A binder for this site on the glycine cleavage system H protein from leotiomyceta faced a problem of mixed chemistry. Valines and a tyrosine lay among acidic side chains on a patch of strands and loops, so covering the nonpolar surface also meant accommodating carboxylates, which give up their water reluctantly.

Target sequence: MSFAAARIASPLRSAFVAAPKVRVCSSSLRTASKPAWNAFSNTRRGFSQSTFWQAKKYTEQHEWVELSADNKTATIGITEYAANALGDVVYIELPSVDASVTAGETIGAVESVKSASDILSPVSGTVVETNTVLEDKPKTVNDSPEADGWFVKVEVTNPSELDGLMDEASYKASLEEDE

Starting binder, a helical miniprotein of 74 residues: SLRELLRQIDDRMALEVRRGEMFNREIREYERQGLEGSAEYREAVYLRDRAIRIFRAFRAYRAEVQERLRRAEQ

Structure prediction before any mutation:
Amino acid sequence: MSFAAARIASPLRSAFVAAPKVRVCSSSLRTASKPAWNAFSNTRRGFSQSTFWQAKKYTEQHEWVELSADNKTATIGITEYAANALGDVVYIELPSVDASVTAGETIGAVESVKSASDILSPVSGTVVETNTVLEDKPKTVNDSPEADGWFVKVEVTNPSELDGLMDEASYKASLEEDE
Amino acid sequence: SLRELLRQIDDRMALEVRRGEMFNREIREYERQGLEGSAEYREAVYLRDRAIRIFRAFRAYRAEVQERLRRAEQ
Repeated sequence: MSFAAARIASPLRSAFVAAPKVRVCSSSLRTASKPAWNAFSNTRRGFSQSTFWQAKKYTEQHEWVELSADNKTATIGITEYAANALGDVVYIELPSVDASVTAGETIGAVESVKSASDILSPVSGTVVETNTVLEDKPKTVNDSPEADGWFVKVEVTNPSELDGLMDEASYKASLEEDE
Repeated sequence: SLRELLRQIDDRMALEVRRGEMFNREIREYERQGLEGSAEYREAVYLRDRAIRIFRAFRAYRAEVQERLRRAEQ
């Protein structure tokens, strides 16, 4: 019996067994018809001590990333679209502080009654902070997915990894596309 | 409906019990083979512990939903 030397591919080992995956729209070549002057940041956000964060970038897997102006720290979470598709979030698994992460690799998971979703890191680096509020109040992800519901902060090693990610307009266009 | 939600929560709790039992079997097999130092052993332990954490989260959510159902049926 050799299952100690080999991992048996089992449906129970995968975090995604219980539910259908959230569908991801492919990006399209849609040209924005929106007025360019309506692209400024929403001023509804309260000012914090950090008024110099860069605009959010987005992945096809519905993660967002917000890089500090000095290109050193990235904040990562899931989009409102992803949070709505999951329904009530019941559990979140986040990486340990000081863990190394690689762009495109799984860094955590979000569990709801209907589904589970991996969180993929958009960037490579070292985890410097996790949002400990989510341990006690995972609904924060549903209530404020793109603000208070952030997951991790990563000290980035390669900021150029964000160059291939979608801006907000491209991401919203990708959501309108058929599957 | 709240009753359907409770059924779905119970299904998720049952899934995590099965996951925990599977990982416990793997952990015991690694221990029998003296592989407690392996990356595979550490991963099985992590996944077993994660299944327990997820189970507990759904149990707490279940209690909230059950109370809501009780009030709705008074």

All structures and binding outcomes described here were computed, and none was measured.

In the starting model, the binder's first helix laid L5 and Q8 against target V113, while R12 formed a salt bridge with target E111. From the second helix, I54, A57, F58 and Y61 covered target V90, Y91 and V113, and Y46, R50 and R53 met target E93. Each step edited the best design so far, called the reference.

## Step 1: E16W, F55Y, F58Y

The predicted outcome of E16W, F55Y and F58Y for engagement of the target was an improvement. Binder E16 had held a negative charge beside target E111, whereas W16 lay against that glutamate and hydrogen-bonded to it. Y58 kept contact with target V90 and V113 and added hydrogen bonds to E111 and the S112 backbone. Position 55 made no lasting contact. Relief of charge repulsion was a plausible cause, although no edit was isolated and the pose shifted. This design became the reference.

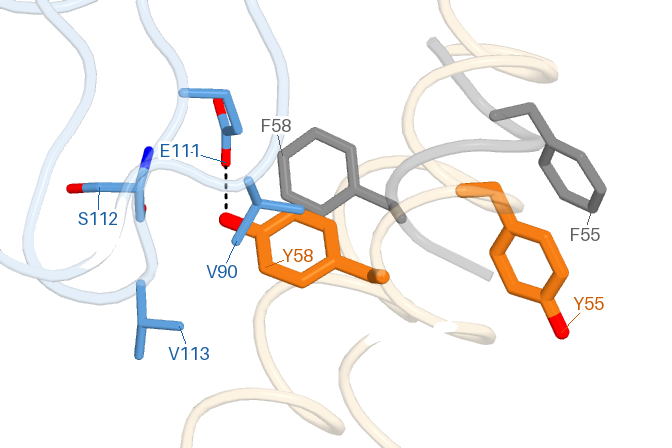
F58Y and F55Y are shown with target V90, E111, S112 and V113, with old side chains gray, new ones orange and target residues blue. These views use one predicted model apiece and draw its polar contacts as dashes; the text goes by what most predictions agree on, which may be fewer bonds.

## Step 2: Q8M, D10E

With Q8M and D10E in place, the modelled binder appeared to roughly match the reference. Methionine extended position 8's contact from target V113 to K114, while position 10 stayed out of the interface. The added contact brought no evident benefit, and neither edit was kept.

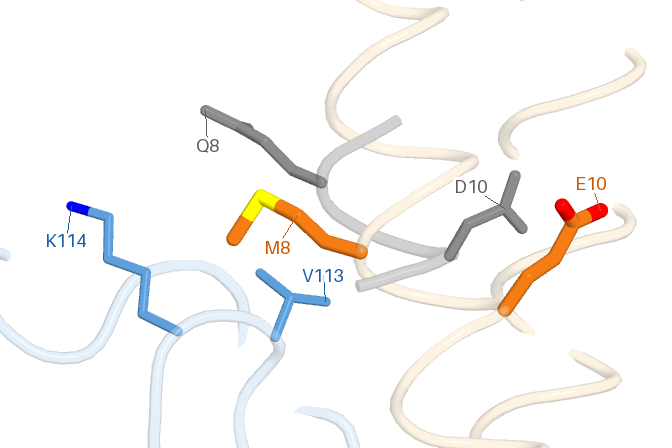
Q8M and D10E are shown with target V113 and K114.

## Step 3: L5V, E43L, E64N

Once L5V, E43L and E64N were engineered in, the binder was predicted to be a far looser partner. The shorter V5 only grazed target V113, L43 gave up the glutamate's salt bridge with target R13, and N64 lost a faint contact with target K139. Binder Y58 also slipped off V113. Poorer coverage of that valine and the lost charge pair may both have contributed. The reference stood.

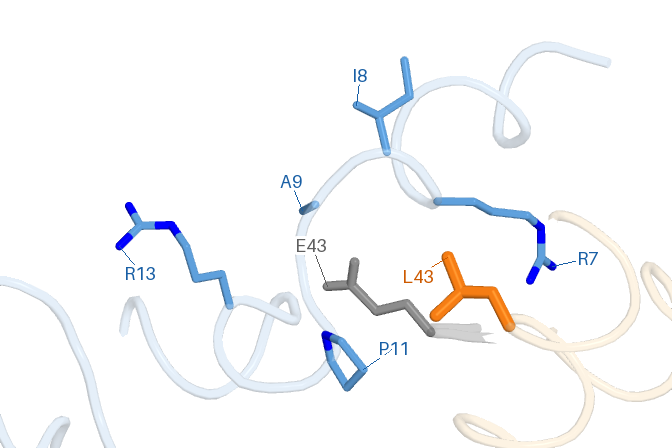
E43L is shown with target R7, I8, A9, P11 and R13.

## Step 4: E31R, A60R

With E31R and A60R present, the binder's hold on the target was predicted to tighten. Neither position made steady contact before or after, so the contacts did not explain the gain. A more positive binder might have suited the acidic site at longer range. Both edits passed into the new reference.

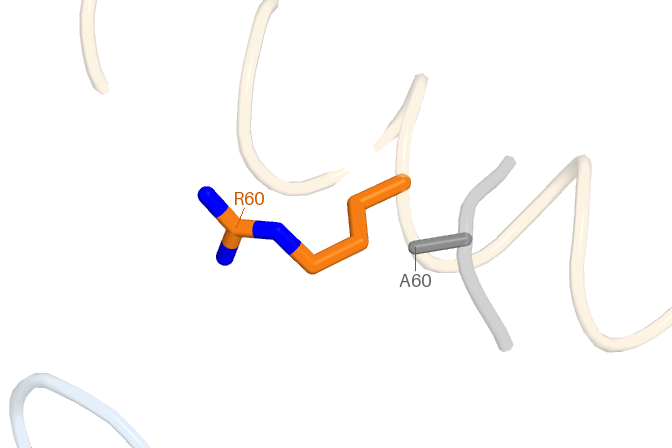
A60R is shown with no target residue near enough to draw.

## Step 5: R12V, Y58L

The computed outcome of R12V and Y58L was a large loss. Binder R12 had paired with target E111 and rested against V113 and S115, while Y58 had covered V90 and V113 and hydrogen-bonded to E111. Neither aliphatic replacement could offer that carboxylate a polar partner. This was a possible cause, but the variant could not be placed reliably on the target, and it was discarded.

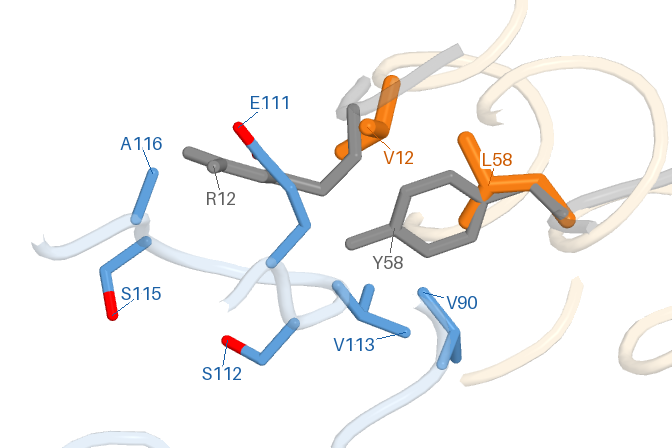
Y58L and R12V are shown with target V90, E111, S112, V113 and S115.

## Step 6: R12T, R19M, Y30W

Carrying R12T, R19M and Y30W, the binder was predicted to fall far short of the reference. No dependable bound arrangement emerged. In the reference, R19 had no steady contact and Y30 met only target S2, so suspicion fell on T12, too short and uncharged to replace the salt bridge to target E111. None of the edits was retained.

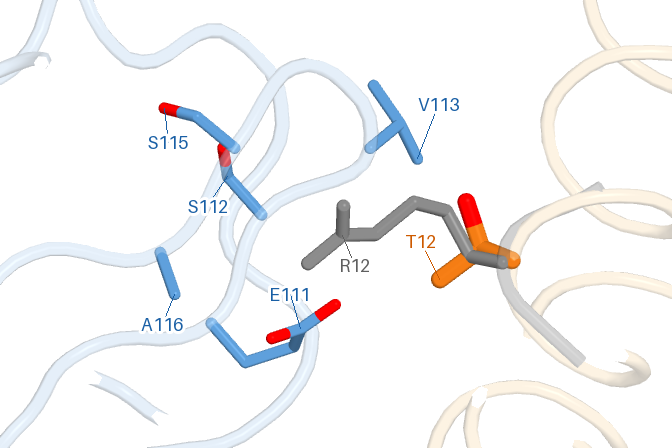
R12T is overlaid on the earlier pose, with target E111, S112, V113 and S115.

## Step 7: Y30D, Y58K

Y30D and Y58K gave the target a much looser partner in the prediction. K58 formed a salt bridge with target E111 and kept the hydrogen bond to the S112 backbone, but no longer covered V90 or V113. Binder A57 also left V90, and D30 lost contact with target S2. A new charge pair apparently could not repay the lost nonpolar contact, though Y30D may have shared the cost. The reference was unchanged.

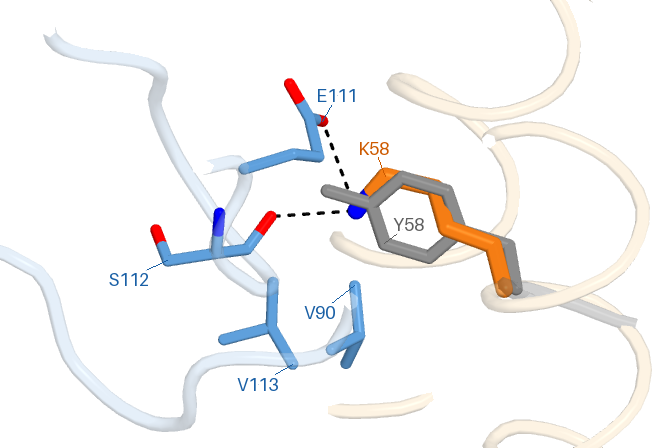
Y58K is shown with target V90, E111, S112 and V113, the old binder overlaid on the new pose.

## Step 8: W16L, Y58L

With W16L and Y58L present, the binder's predicted hold loosened sharply. L58 still reached target V90 and V113, but L16 made no steady contact, and both positions lost their hydrogen bonds and packing with target E111. Binder R12 gained hydrogen bonds to the target backbone without rescuing the design. Hydrophobicity alone seemed a poor substitute for large rings around this glutamate, and both edits were dropped.

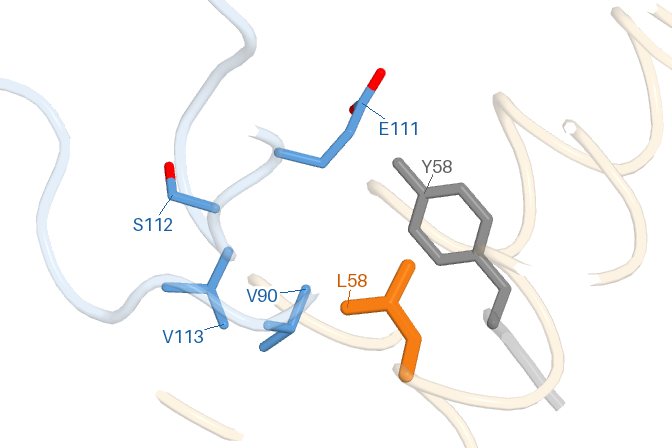
Y58L is shown with target V90, E111, S112 and V113.

## Step 9: R12Q, L47I

The predicted result of R12Q and L47I was a steep loss of engagement. Q12 merely brushed target E111 and V113, with no salt bridge, and binder W16 lost its hydrogen bond to E111 as the pose shifted. I47 gained contacts with target R13 and F16. Glutamine's polarity probably could not replace arginine's charge and reach, although its effect was not isolated. The variant was set aside.

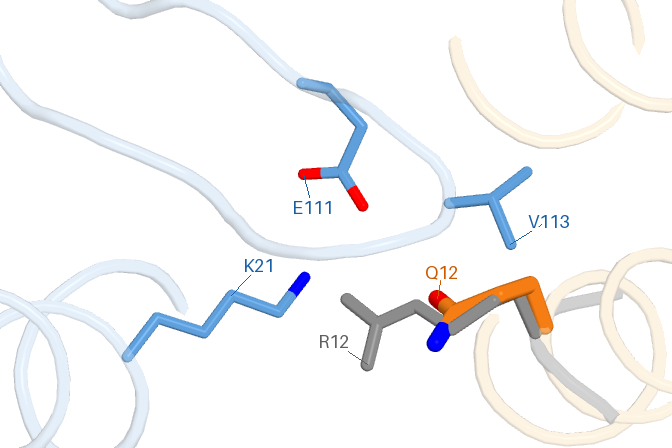
R12Q is shown with target K21, E111 and V113, the old binder overlaid on the new pose.

## Step 10: R19V, E26F, Y61V

With R19V, E26F and Y61V in place, the modelled binder greatly underperformed the reference, and its position on the target was uncertain. Of the three original residues, only Y61 had made steady contact, hydrogen-bonding to target D88 and lying across V90 and V113. Valine lacked both the hydroxyl and the span, making it the likeliest cause. The edits went no further.

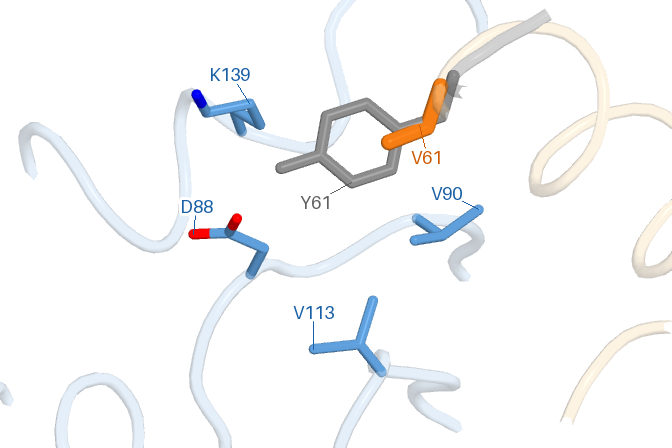
Y61V is overlaid on the earlier pose, with target D88, V90, V113 and K139.

## Step 11: Y30F, Y46R

After Y30F and Y46R, the binder was expected to be an essentially unchanged partner. R46 replaced tyrosine's hydrogen bond to target E93 with a salt bridge, and F30 traded contact with target S2 for glancing contacts with A5 and I8. Target E93 seemed to accept either polar partner at position 46. The reference remained in place.

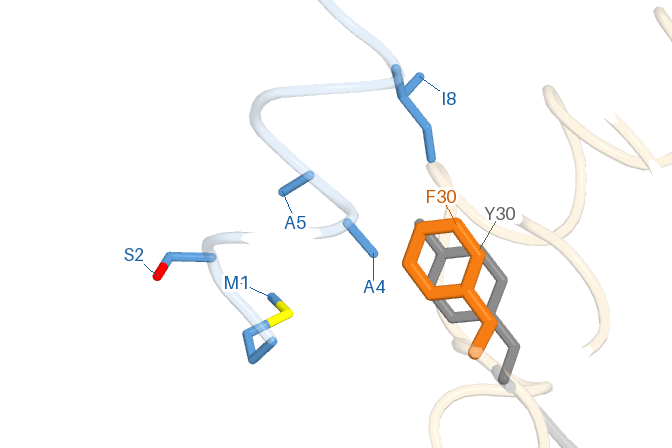
Y30F is shown with target M1, S2, A4, A5 and I8.

## Step 12: W16H, R50H

With W16H and R50H present, the computed hold weakened greatly, and no trustworthy pose remained. W16 had engaged target E111, while R50 had rested on target Y91 and formed a salt bridge with E93. Histidine, smaller than tryptophan and shorter and less often charged than arginine, may have failed in either role or both. Neither edit was kept.

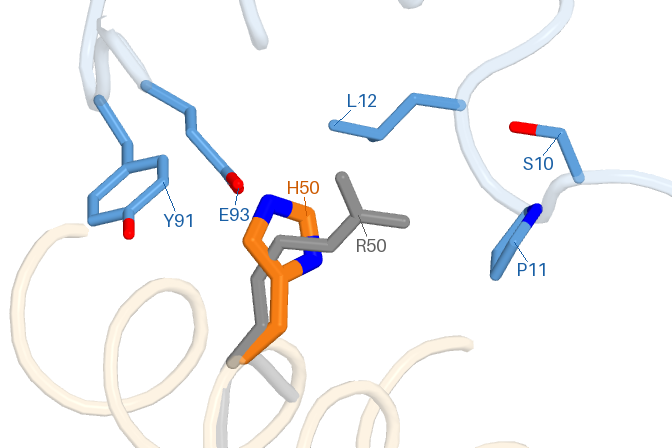
R50H is overlaid on the earlier pose, with target L12, Y91 and E93.

## Step 13: I9Y, R12L, E40V

The modelled outcome of I9Y, R12L and E40V was a large loss, with no reliable structure of the complex. Binder I9 and E40 had been only marginal contacts. Removal of R12's salt bridge to target E111 was again the simplest reading, though the bulk of Y9 could also have interfered. The reference stood.

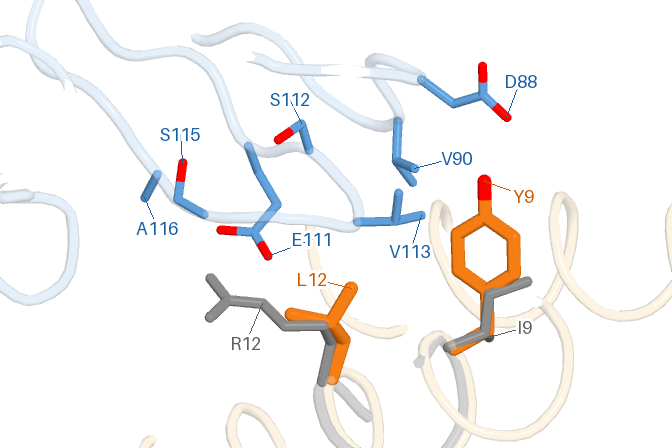
R12L and I9Y are overlaid on the earlier pose, with target V90, E111, V113 and S115.

## Step 14: R12K, R50D

With R12K and R50D in place, the binder was predicted to trail the reference by a wide margin. Its pose was unresolved. Lysine preserved the charge facing target E111 but lacked arginine's broad hydrogen-bonding head, while D50 put an acid where arginine had paired with target E93. Because that reversal alone might have sufficed, lysine's adequacy remained open. Both edits were discarded.

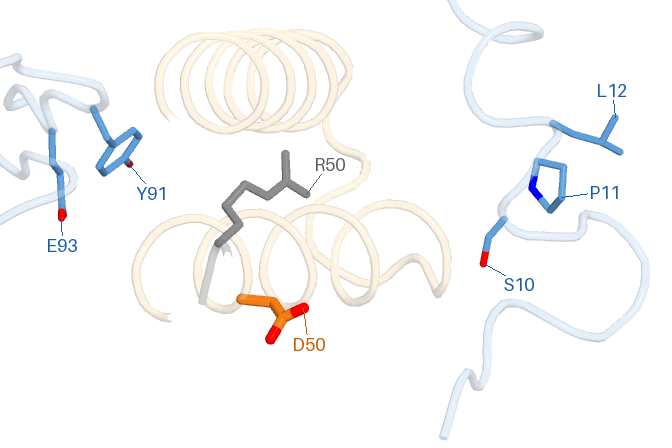
R50D is shown with target L12, Y91 and E93.

## Step 15: Q8M, R19E, Y58Q

Engineering in Q8M, R19E and Y58Q produced a far looser predicted partner, without a credible pose. Q8M had been tolerated in step 2, which pointed toward the other edits. Q58 had no ring to spread over target V90 and V113, and E19 made the binder more negative against an acidic site. The variant was not carried forward.

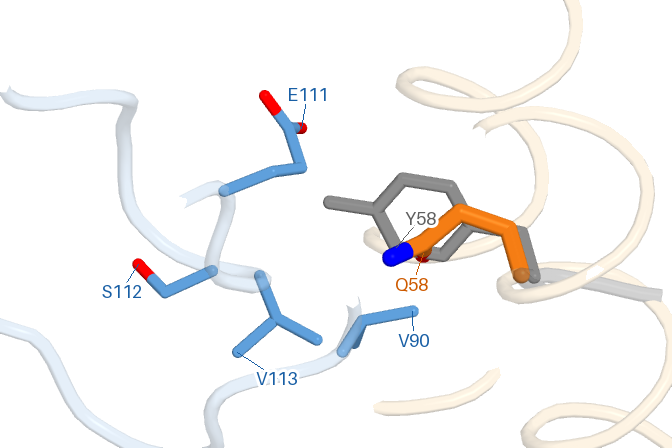
Y58Q is overlaid on the earlier pose, with target V90, E111, S112 and V113.

## Step 16: G20R, Y58F

With G20R and Y58F present, the binder's predicted hold tightened. F58 gave up tyrosine's hydrogen bonds but covered target V90, E111, S112 and V113, suggesting that the ring mattered more than the hydroxyl. R20 made no steady contact, though replacing glycine could have stabilized the helix and added helpful charge. The two contributions could not be separated, and both edits were kept.

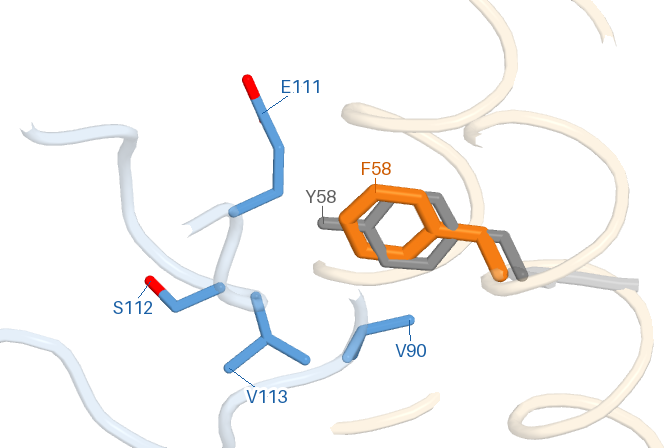
Y58F is shown with target V90, E111, S112 and V113, the old binder overlaid on the new pose.

## What the site favored

The design from step 16 was the best overall, with a confidently modelled interface and far better predicted binding than the start. It carried E16W, G20R, E31R, F55Y and A60R, position 58 having returned to phenylalanine.

Its sequence was: SLRELLRQIDDRMALWVRRREMFNREIREYRRQGLEGSAEYREAVYLRDRAIRIYRAFRRYRAEVQERLRRAEQ

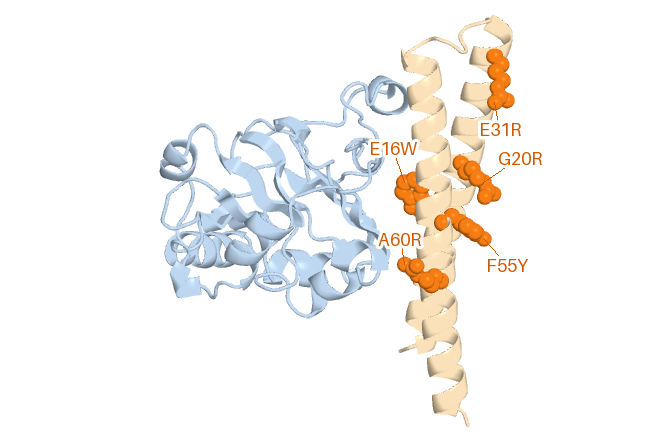
The whole complex is shown with the target pale blue, the binder pale orange and side chains that differ from the start as orange spheres.

The predictions favored a binder that gave target E111 polar partners while covering the neighboring valines. That meant arginine at binder position 12 for the salt bridge, tryptophan at 16 for packing and a hydrogen bond, an aromatic ring at 58 across target V90 and V113, and tyrosine at 61 reaching target D88. Binder L5, I54 and A57 completed the nonpolar face, R53 engaged target Y91, and either tyrosine or arginine at 46 served target E93. Extra arginines outside the interface accompanied two of the gains.

The predictions disfavored designs that replaced binder R12 or R50, placed an acid facing target E111 or E93, or exchanged the rings at binder positions 16, 58 and 61 for much smaller or nonaromatic side chains. Because every step combined edits, these preferences remained inferences, best supported at positions 12, 16 and 58, where several variants agreed.